The target is a ribbon-helix-helix protein of the CopG domain-containing family, from Pseudonocardiaceae.

Target sequence: MSAAATNAPQQRANPEKEKTPPKRINVAVGPETIRALEAVIEREGVSLTEAVRRLIGYGEVVYQAVKQDGAEVLLKTGDSTKQVIIL

Starting nanobody, numbered sequentially rather than by an antibody scheme: QVQLQESGGGLVQAGGSLRLSCAASGRTISTYVMGWFRQAPGKEREFVATVNPGGLLLVYADFVKGRFTLSRDNAKNMVYLQMNSLKPEDTAVYYCGAVESGGIAYNAEDFDYWGQGTQVTVSS

The predicted pose of the binder on its target:
């Protein structure tokens, strides 16, 4: 198994750009969007990138439920129930 | 500083309609969560509806049951509450509220600015 041992250093020694990097996005957003991201960053102690990933993940669940499946969205807290309308 | 002035209240018979307006001044409301609350005599101020700055996310109290529609016109710095199928239990002073927030707000303590209120009276 000697020739196969040569495969180890190549992959370990030079990993800088062998991986496909995450795609970058460039968007213009208003200050209220920045504040939403900063709130997640501050409250949860995460990077901007992670805050974006989290909020998009939450949004994707709701978007698919409402726009694809016709779901109703409700906020229930104890005895209080509020209807969320997503246009 | 944002100043808010409500209008459009009045006396209406049950089943009728009213359109409340909230005129904002001092700053544009384009980055503000805007909402309506109401208060009947002897009761706490009660959430009615809020809308996010972009206008695409609305939250309504359960008692609204599709009877009220909240909208905003950022270009005119106005917020509206179209109230249909009014009932006597809708009788209250209606307050416009505002907060510059990165999220949505529906608790009275989350709002920084309030109008003076407009009276809505629904007779049976």
């Amino acid at each position: 198994m000697s020739a196969a041992a040569t495969n180890a250093p190549q992959q370990r020694a030079n990993p800088e750009k062998e991986k496909t990097p995450p795609k970058r996005i460039n968007v213009a957003v208003g200050p209220e969007t920045i504040r939403a991201l900063e709130a997640v960053i501050e409250r949860e102690g995460v990077s901007l990138t992670e805050a974006v990933r989290r909020l998009i993940g939450y949004g994707e669940v709701v978007y698919q439920a409402v726009k694809q499946d016709g779901a109703e969205v409700l906020l229930k807290t104890g005895d209080s129930t509020k209807q969320v309308i997503i246009l | 500083q944002v100043q808010l002035q409500e209008s459009g209240g009045g006396l209406v018979q049950a089943g009728g309609s009213l359109r409340l307006s909230c005129a904002a001044s001092g700053r544009t409301i384009s980055t503000y969560v805007m909402g309506w609350f109401r208060q009947a005599p002897g009761k706490e101020r009660e959430f009615v509806a809020t809308v996010n700055p972009g206008g695409l996310l609305l939250v309504y109290a359960d008692f609204v049951k599709g009877r009220f529609t909240l909208s905003r016109d950022n270009a005119k710095n106005m917020v509206y509450l179209q109230m249909n199928s009014l009932k006597p239990e809708d009788t209250a002073v209606y307050y416009c509220g505002a907060v510059e927030s990165g999220g949505i707000a529906y608790n009275a303590e989350d709002f920084d600015y309030w109008g003076q209120g407009t009276q809505v009276t629904v007779s049976s």

All structures and binding effects described here come from computer predictions, not measurements.

Round 1 tries P53Y+L58W, which is predicted to weaken binding. In the starting design, our first reference, both positions lie in CDR2: P53 rests against the target's E32, while L58 forms a backbone hydrogen bond with target I85 and nestles against I85 and L87. The variant has no reliable modelled pose, so its contacts are unknown. One or both aromatic rings may be too bulky, and the reference stays.

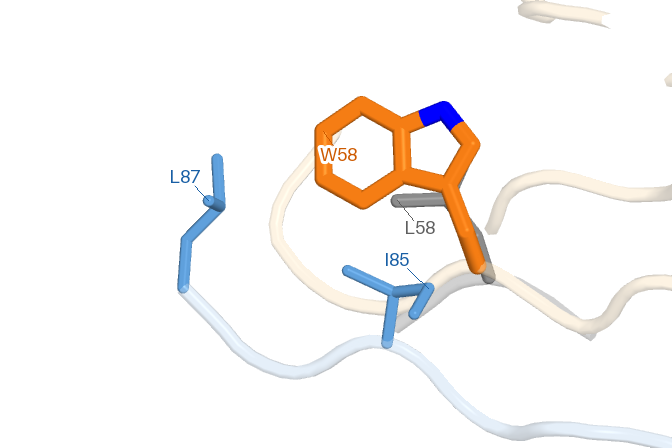
L58W beside target I85 and L87, with the old side chain in gray, the new one in orange and target residues in blue. Only one of the repeated predictions is pictured each time, with dashes for its possible hydrogen bonds; a bond that most other predictions lack is treated as absent in the text.

In round 2, T31Y+G102A is computed to be favorable. In CDR1, T31 already touches target P31 and E32, and tyrosine keeps both while reaching G30 as well. In CDR3, G102 only grazes target E32 and A36, whereas alanine sits against E32. Both mutations plausibly fill space around the start of this target helix, though their contributions cannot be separated. The pair becomes the new reference.

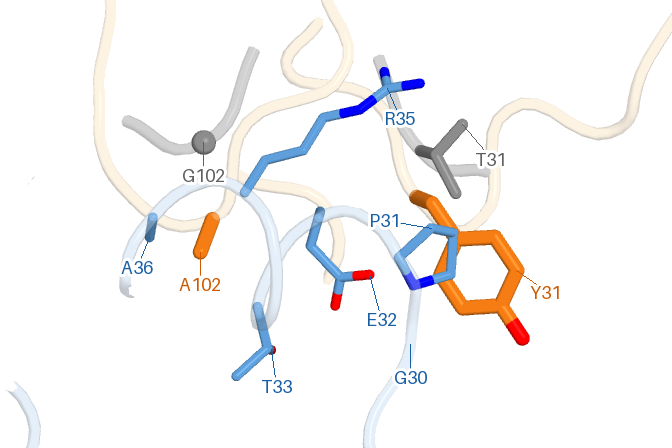
T31Y and G102A with target G30, P31, E32, T33, R35 and A36.

Round 3 brings V33R+P53T+L56W, and the variant is predicted to bind better. V33 in CDR1 has no lasting target contact, but arginine forms a salt bridge with target E32, at the price of approaching the positive target R35. P53 by now only brushes E32, while threonine packs against it and adds hydrogen bonds, one involving backbone. Unlike proline, it has both an amide hydrogen and a hydroxyl to offer an acid.

In CDR2, W56 keeps leucine's backbone bond to target L87 but loses the packing there. Elsewhere, binder D62 gains a backbone bond to target T81, A102 shifts from E32 to R35, and Y31 lets go of G30 and E32. The polar partners for E32 are the likeliest source of the gain, and all three mutations are carried forward.

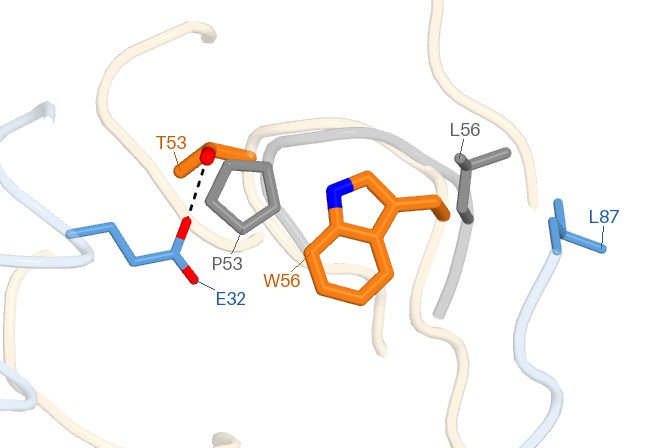
L56W and P53T with target E32 and L87.

Round 4 changes CDR3 with S101W+A102Y+Y106E, which underperforms in silico. Where S101 skims target R35, tryptophan covers E32, R35 and A36. E106 keeps the tyrosine's contact with target K82 and adds a salt bridge. However, Y102 loses alanine's contact with R35, and binder T53 loses its backbone bond to E32. Those losses may outweigh the additions, so a new salt bridge is no guarantee of progress. The reference is unchanged.

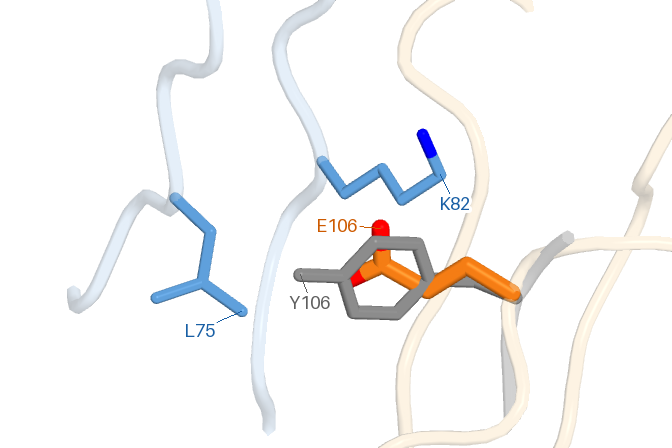
Y106E with target L75 and K82.

T53P+W56T+N107G, in round 5, is predicted to impair binding. Proline still touches target E32 but gives up threonine's hydrogen bonds, and the salt bridge from binder R33 disappears too. T56 preserves the backbone bond to target L87, and CDR3 position 107 has no steady contact either way. New packing on target V84, R35 and A36 apparently cannot replace the polar grip on E32, and the variant is dropped.

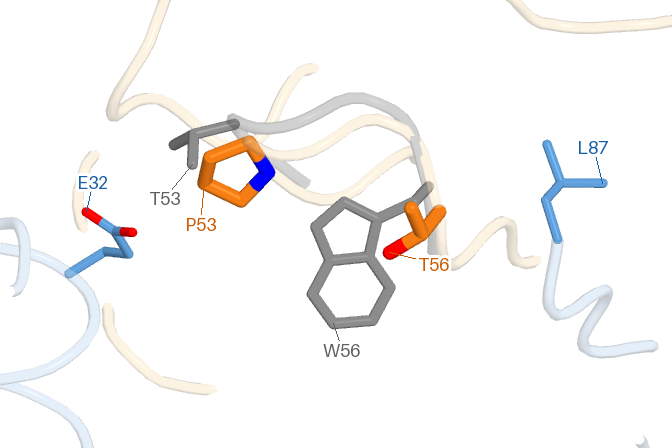
W56T and T53P with target E32 and L87.

For round 6, the mutations are N52G+V59S+Y106N, computed to be strongly unfavorable. N52 in CDR2 hardly reaches target E32, but V59 in CDR2 and Y106 in CDR3 both lean on target K82. No dependable pose emerges. Lysine has a long hydrocarbon stem, and swapping two of its neighbors for small polar residues may leave that stem poorly covered.

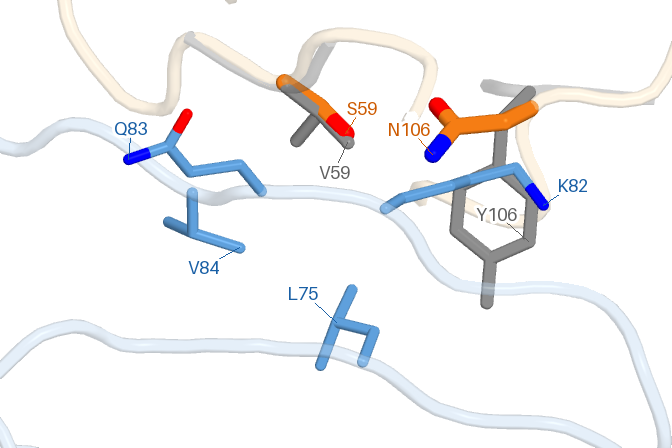
V59S and Y106N, laid onto the reference pose, with target L75, K82, Q83 and V84.

Round 7 tests V99P+S101H+A105S, which is predicted to strengthen binding. None of the new CDR3 residues holds a steady target contact, and of the old ones only S101 even grazes R35. Binder R33 is no longer close to the like-charged target R35, while binder E100 loses a backbone hydrogen bond to that residue. Reduced repulsion or a loop stiffened by proline could help, but the contacts do not clearly explain the gain. This variant becomes the reference.

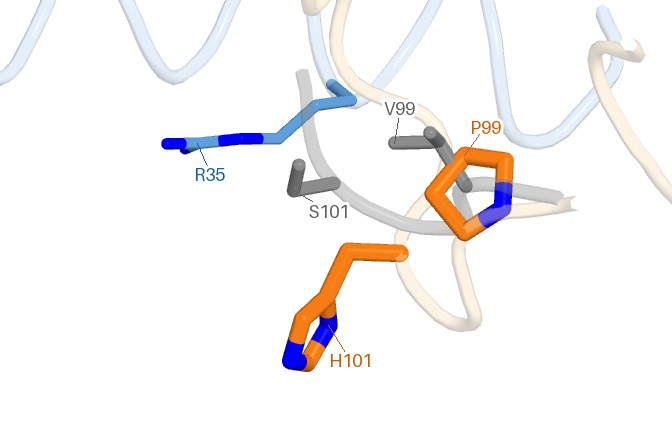
S101H and V99P near target R35.

In round 8, T53D+L57E is predicted to bind far worse. D53 keeps the backbone bond and packing with target E32, but loses threonine's other hydrogen bond and sets one negative charge beside another. Binder R33 also stops packing on E32. In CDR2, L57 lightly touches target V84, I85 and I86, and glutamate settles against I86. Repulsion at E32 and a charge against a hydrophobic strand are both plausible costs, and neither mutation is kept.

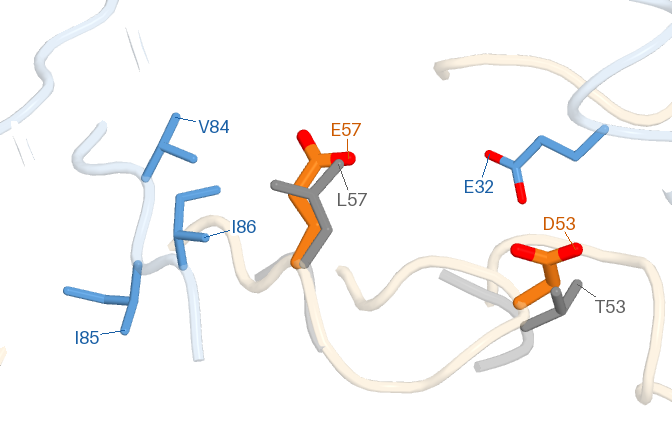
T53D and L57E with target E32, V84, I85 and I86.

Round 9 combines L57D+A102K+Y106F and underperforms badly in silico. In the reference, L57 borders the target's hydrophobic strand, A102 fits against target P31 and E32, and Y106 lies on K82. The variant cannot be placed with confidence. Lysine might seem a natural partner for E32, but it could crowd alanine's niche. The charge at 57 or the missing hydroxyl at 106 could also be responsible.

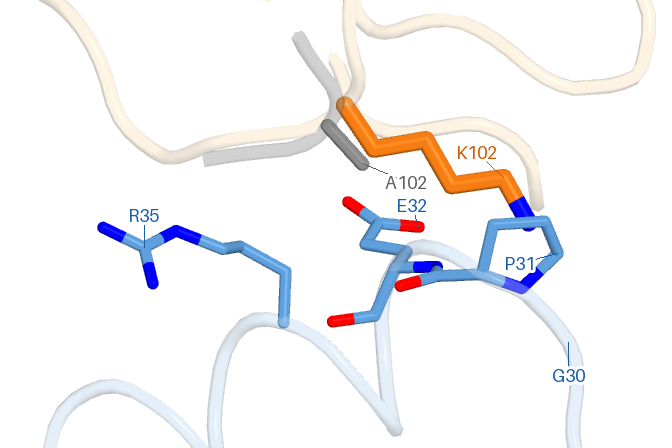
A102K, laid onto the reference pose, with target G30, P31, E32 and R35.

With R33V+T53P+W56T, round 10 is predicted to weaken binding sharply. Valine has no steady contact where arginine made a salt bridge to target E32, and proline keeps only packing where threonine made hydrogen bonds. T56 still binds target L87 through the backbone in the model. Binder Y31 picks up target G30 and P31, and L57 picks up V84, but this does not appear to compensate for stripping E32 of both polar partners.

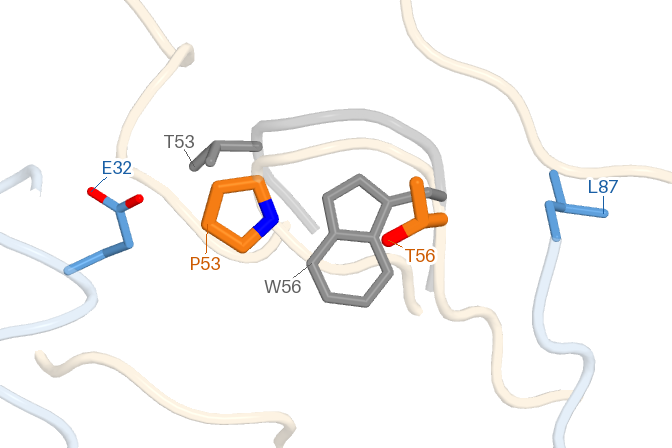
W56T and T53P beside target E32 and L87.

Round 11 introduces L57S+L58V+Y106I, computed to be highly unfavorable. The mutations replace L57 beside target V84 to I86, L58 against I85 and L87, and Y106 on K82, and no trustworthy pose results. All three side chains get smaller, so the binder may lose too much coverage of the target's strand, even though valine and isoleucine remain hydrophobic.

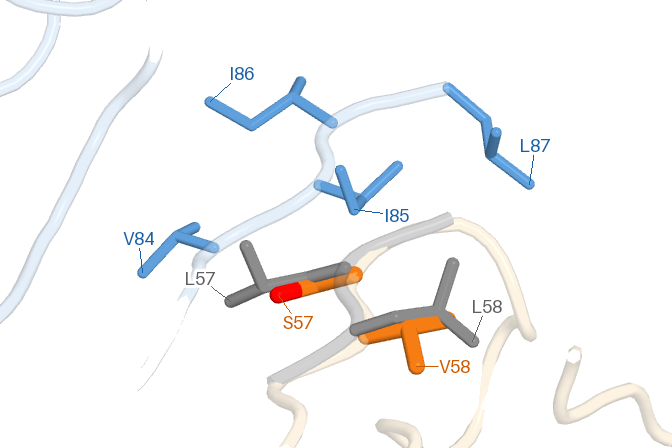
L58V and L57S, laid onto the reference pose, with target V84, I85, I86 and L87.

N52R+L58G follows in round 12 and is predicted to impair binding severely. R52 turns a glancing contact with target E32 into packing and a salt bridge, although binder R33 stops packing there. G58 keeps the backbone bond to target I85 but has no side chain to cover I85 and L87. Binder L57 moves closer to V84 and I86, yet the result suggests that backbone pairing needs the hydrophobic support of L58.

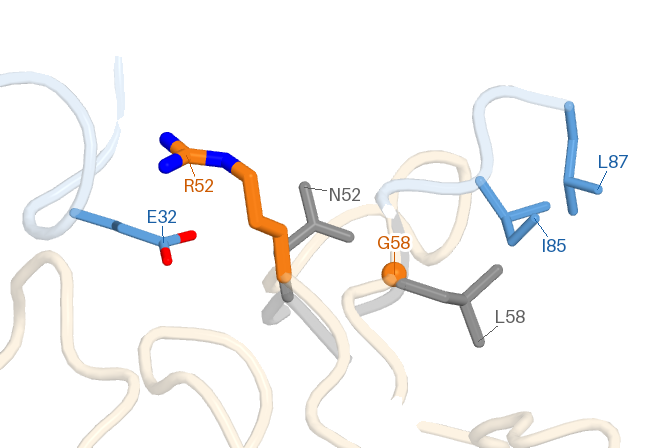
L58G and N52R with target E32, I85 and L87.

Round 13 tries R33E+L57E, and predicted binding is much worse. Position 33 goes from a salt bridge with target E32 to carrying the same charge as E32, while position 57 again puts an acid by target V84, I85 and I86. With no credible pose to inspect, both mismatches remain inferences from the reference structure.

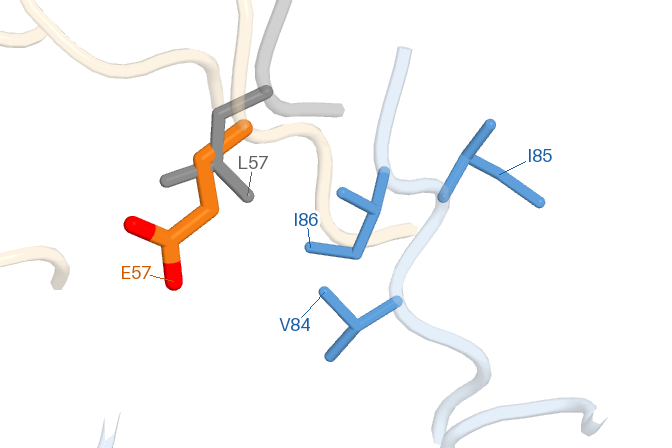
L57E with target V84, I85 and I86.

In round 14, R33T+L57I+G103E underperforms in silico by a wide margin. Threonine loses arginine's salt bridge and all steady contact with the target. I57, much like leucine, only skims target V84 and I85. In CDR3, E103 packs against target R35, which glycine just brushes, but forms no salt bridge. Added packing from binder V59 and Y106 brings no rescue, and the lost charge pair with E32 is the likeliest cause.

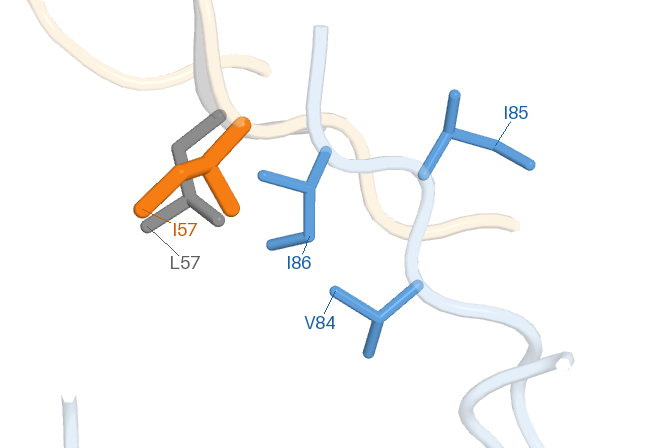
L57I with target V84, I85 and I86.

Round 15 alters CDR2 with T53N+G55S+L57Y, which is computed to be markedly unfavorable. Asparagine retains the backbone bond and packing with target E32 but lacks threonine's second hydrogen bond. S55, like glycine, scarcely touches target L87, and Y57 packs more fully than leucine on V84 and I86. The missing bond may matter, as may glycine's flexibility, but the contacts alone do not account for so large a drop.

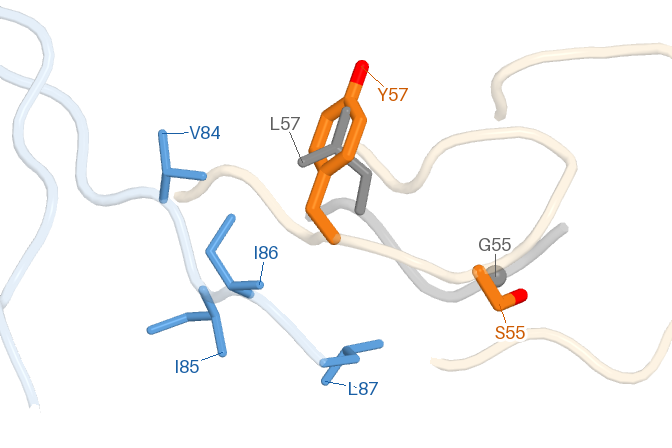
L57Y and G55S with target V84, I85, I86 and L87.

T53P+W56G, in round 16, is predicted to weaken binding greatly. Proline again removes the hydrogen bonds to target E32, and binder R33 loses its packing there. Even glycine maintains the backbone bond from position 56 to target L87, though it may loosen the loop. Extra contacts with target P31, V84 and L75 do not seem to offset the loss at E32.

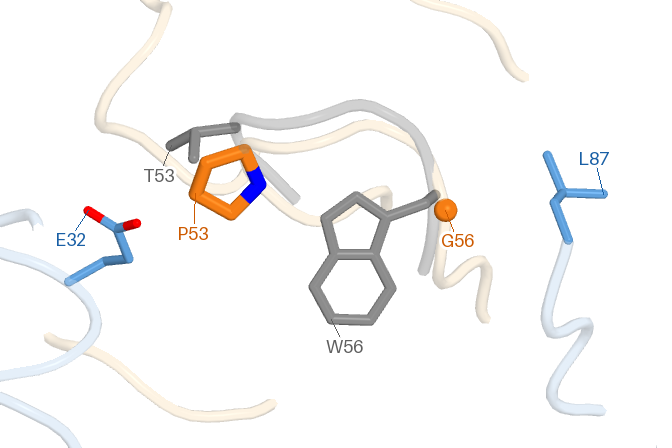
W56G and T53P with target E32 and L87.

Round 17 restores three starting residues with R33V+P99V+A102G, and is predicted to bind substantially worse. V33 gives up the salt bridge to target E32. G102 merely grazes E32 and R35, where alanine sat against P31 and E32, and binder T53 loses its packing on E32. Position 99 makes no steady contact in either form. The pattern again points to a poorer hold on the target helix.

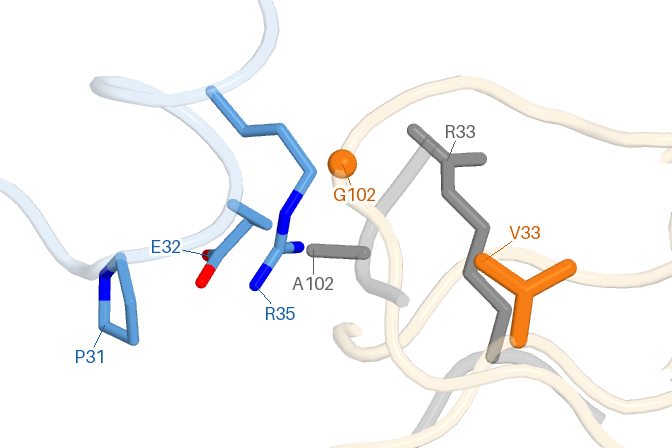
A102G and R33V with target P31, E32 and R35.

The best design overall is the reference from round 7, carrying T31Y+V33R+P53T+L56W+V99P+S101H+G102A+A105S. It is predicted to bind far better than the start, with moderate confidence in the modelled interface.

Final sequence: QVQLQESGGGLVQAGGSLRLSCAASGRTISYYRMGWFRQAPGKEREFVATVNTGGWLLVYADFVKGRFTLSRDNAKNMVYLQMNSLKPEDTAVYYCGAPEHAGISYNAEDFDYWGQGTQVTVSS

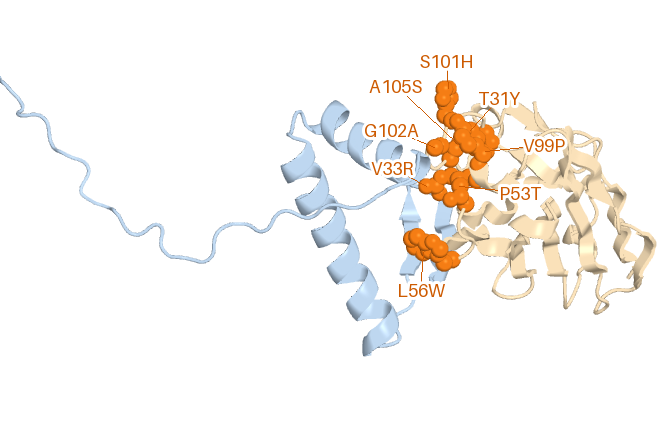
The final complex, with the target in pale blue, the binder in pale orange and side chains that differ from the start as orange spheres.

The predictions favor a binder that holds two parts of this target. On the helix, target E32 wants a positive partner at binder position 33 and a neutral hydrogen-bond donor at 53, here arginine and threonine. A small alanine at 102 fits against target P31 and E32.

Along the target's C-terminal strand and tail, binder positions 56, 58, 60 and 62 pair through their backbones with L87, I85, Q83 and T81. The bond at 56 tolerates very different side chains. Binder L58 and framework Y60 supply hydrophobic cover for target I85, with L58 also covering L87, while framework F47, V59 and Y106 surround target K82.

The models argue against acids at binder positions 33, 53 and 57, proline at 53, and shrinking the side chains that cover the strand. Every variant replacing L57, L58 or Y106 fares worse in silico, although mutations always come in groups, so individual blame is uncertain. Above all, the predictions discourage gaining new contacts at the expense of the polar bonds to E32 or the packing on I85 and L87.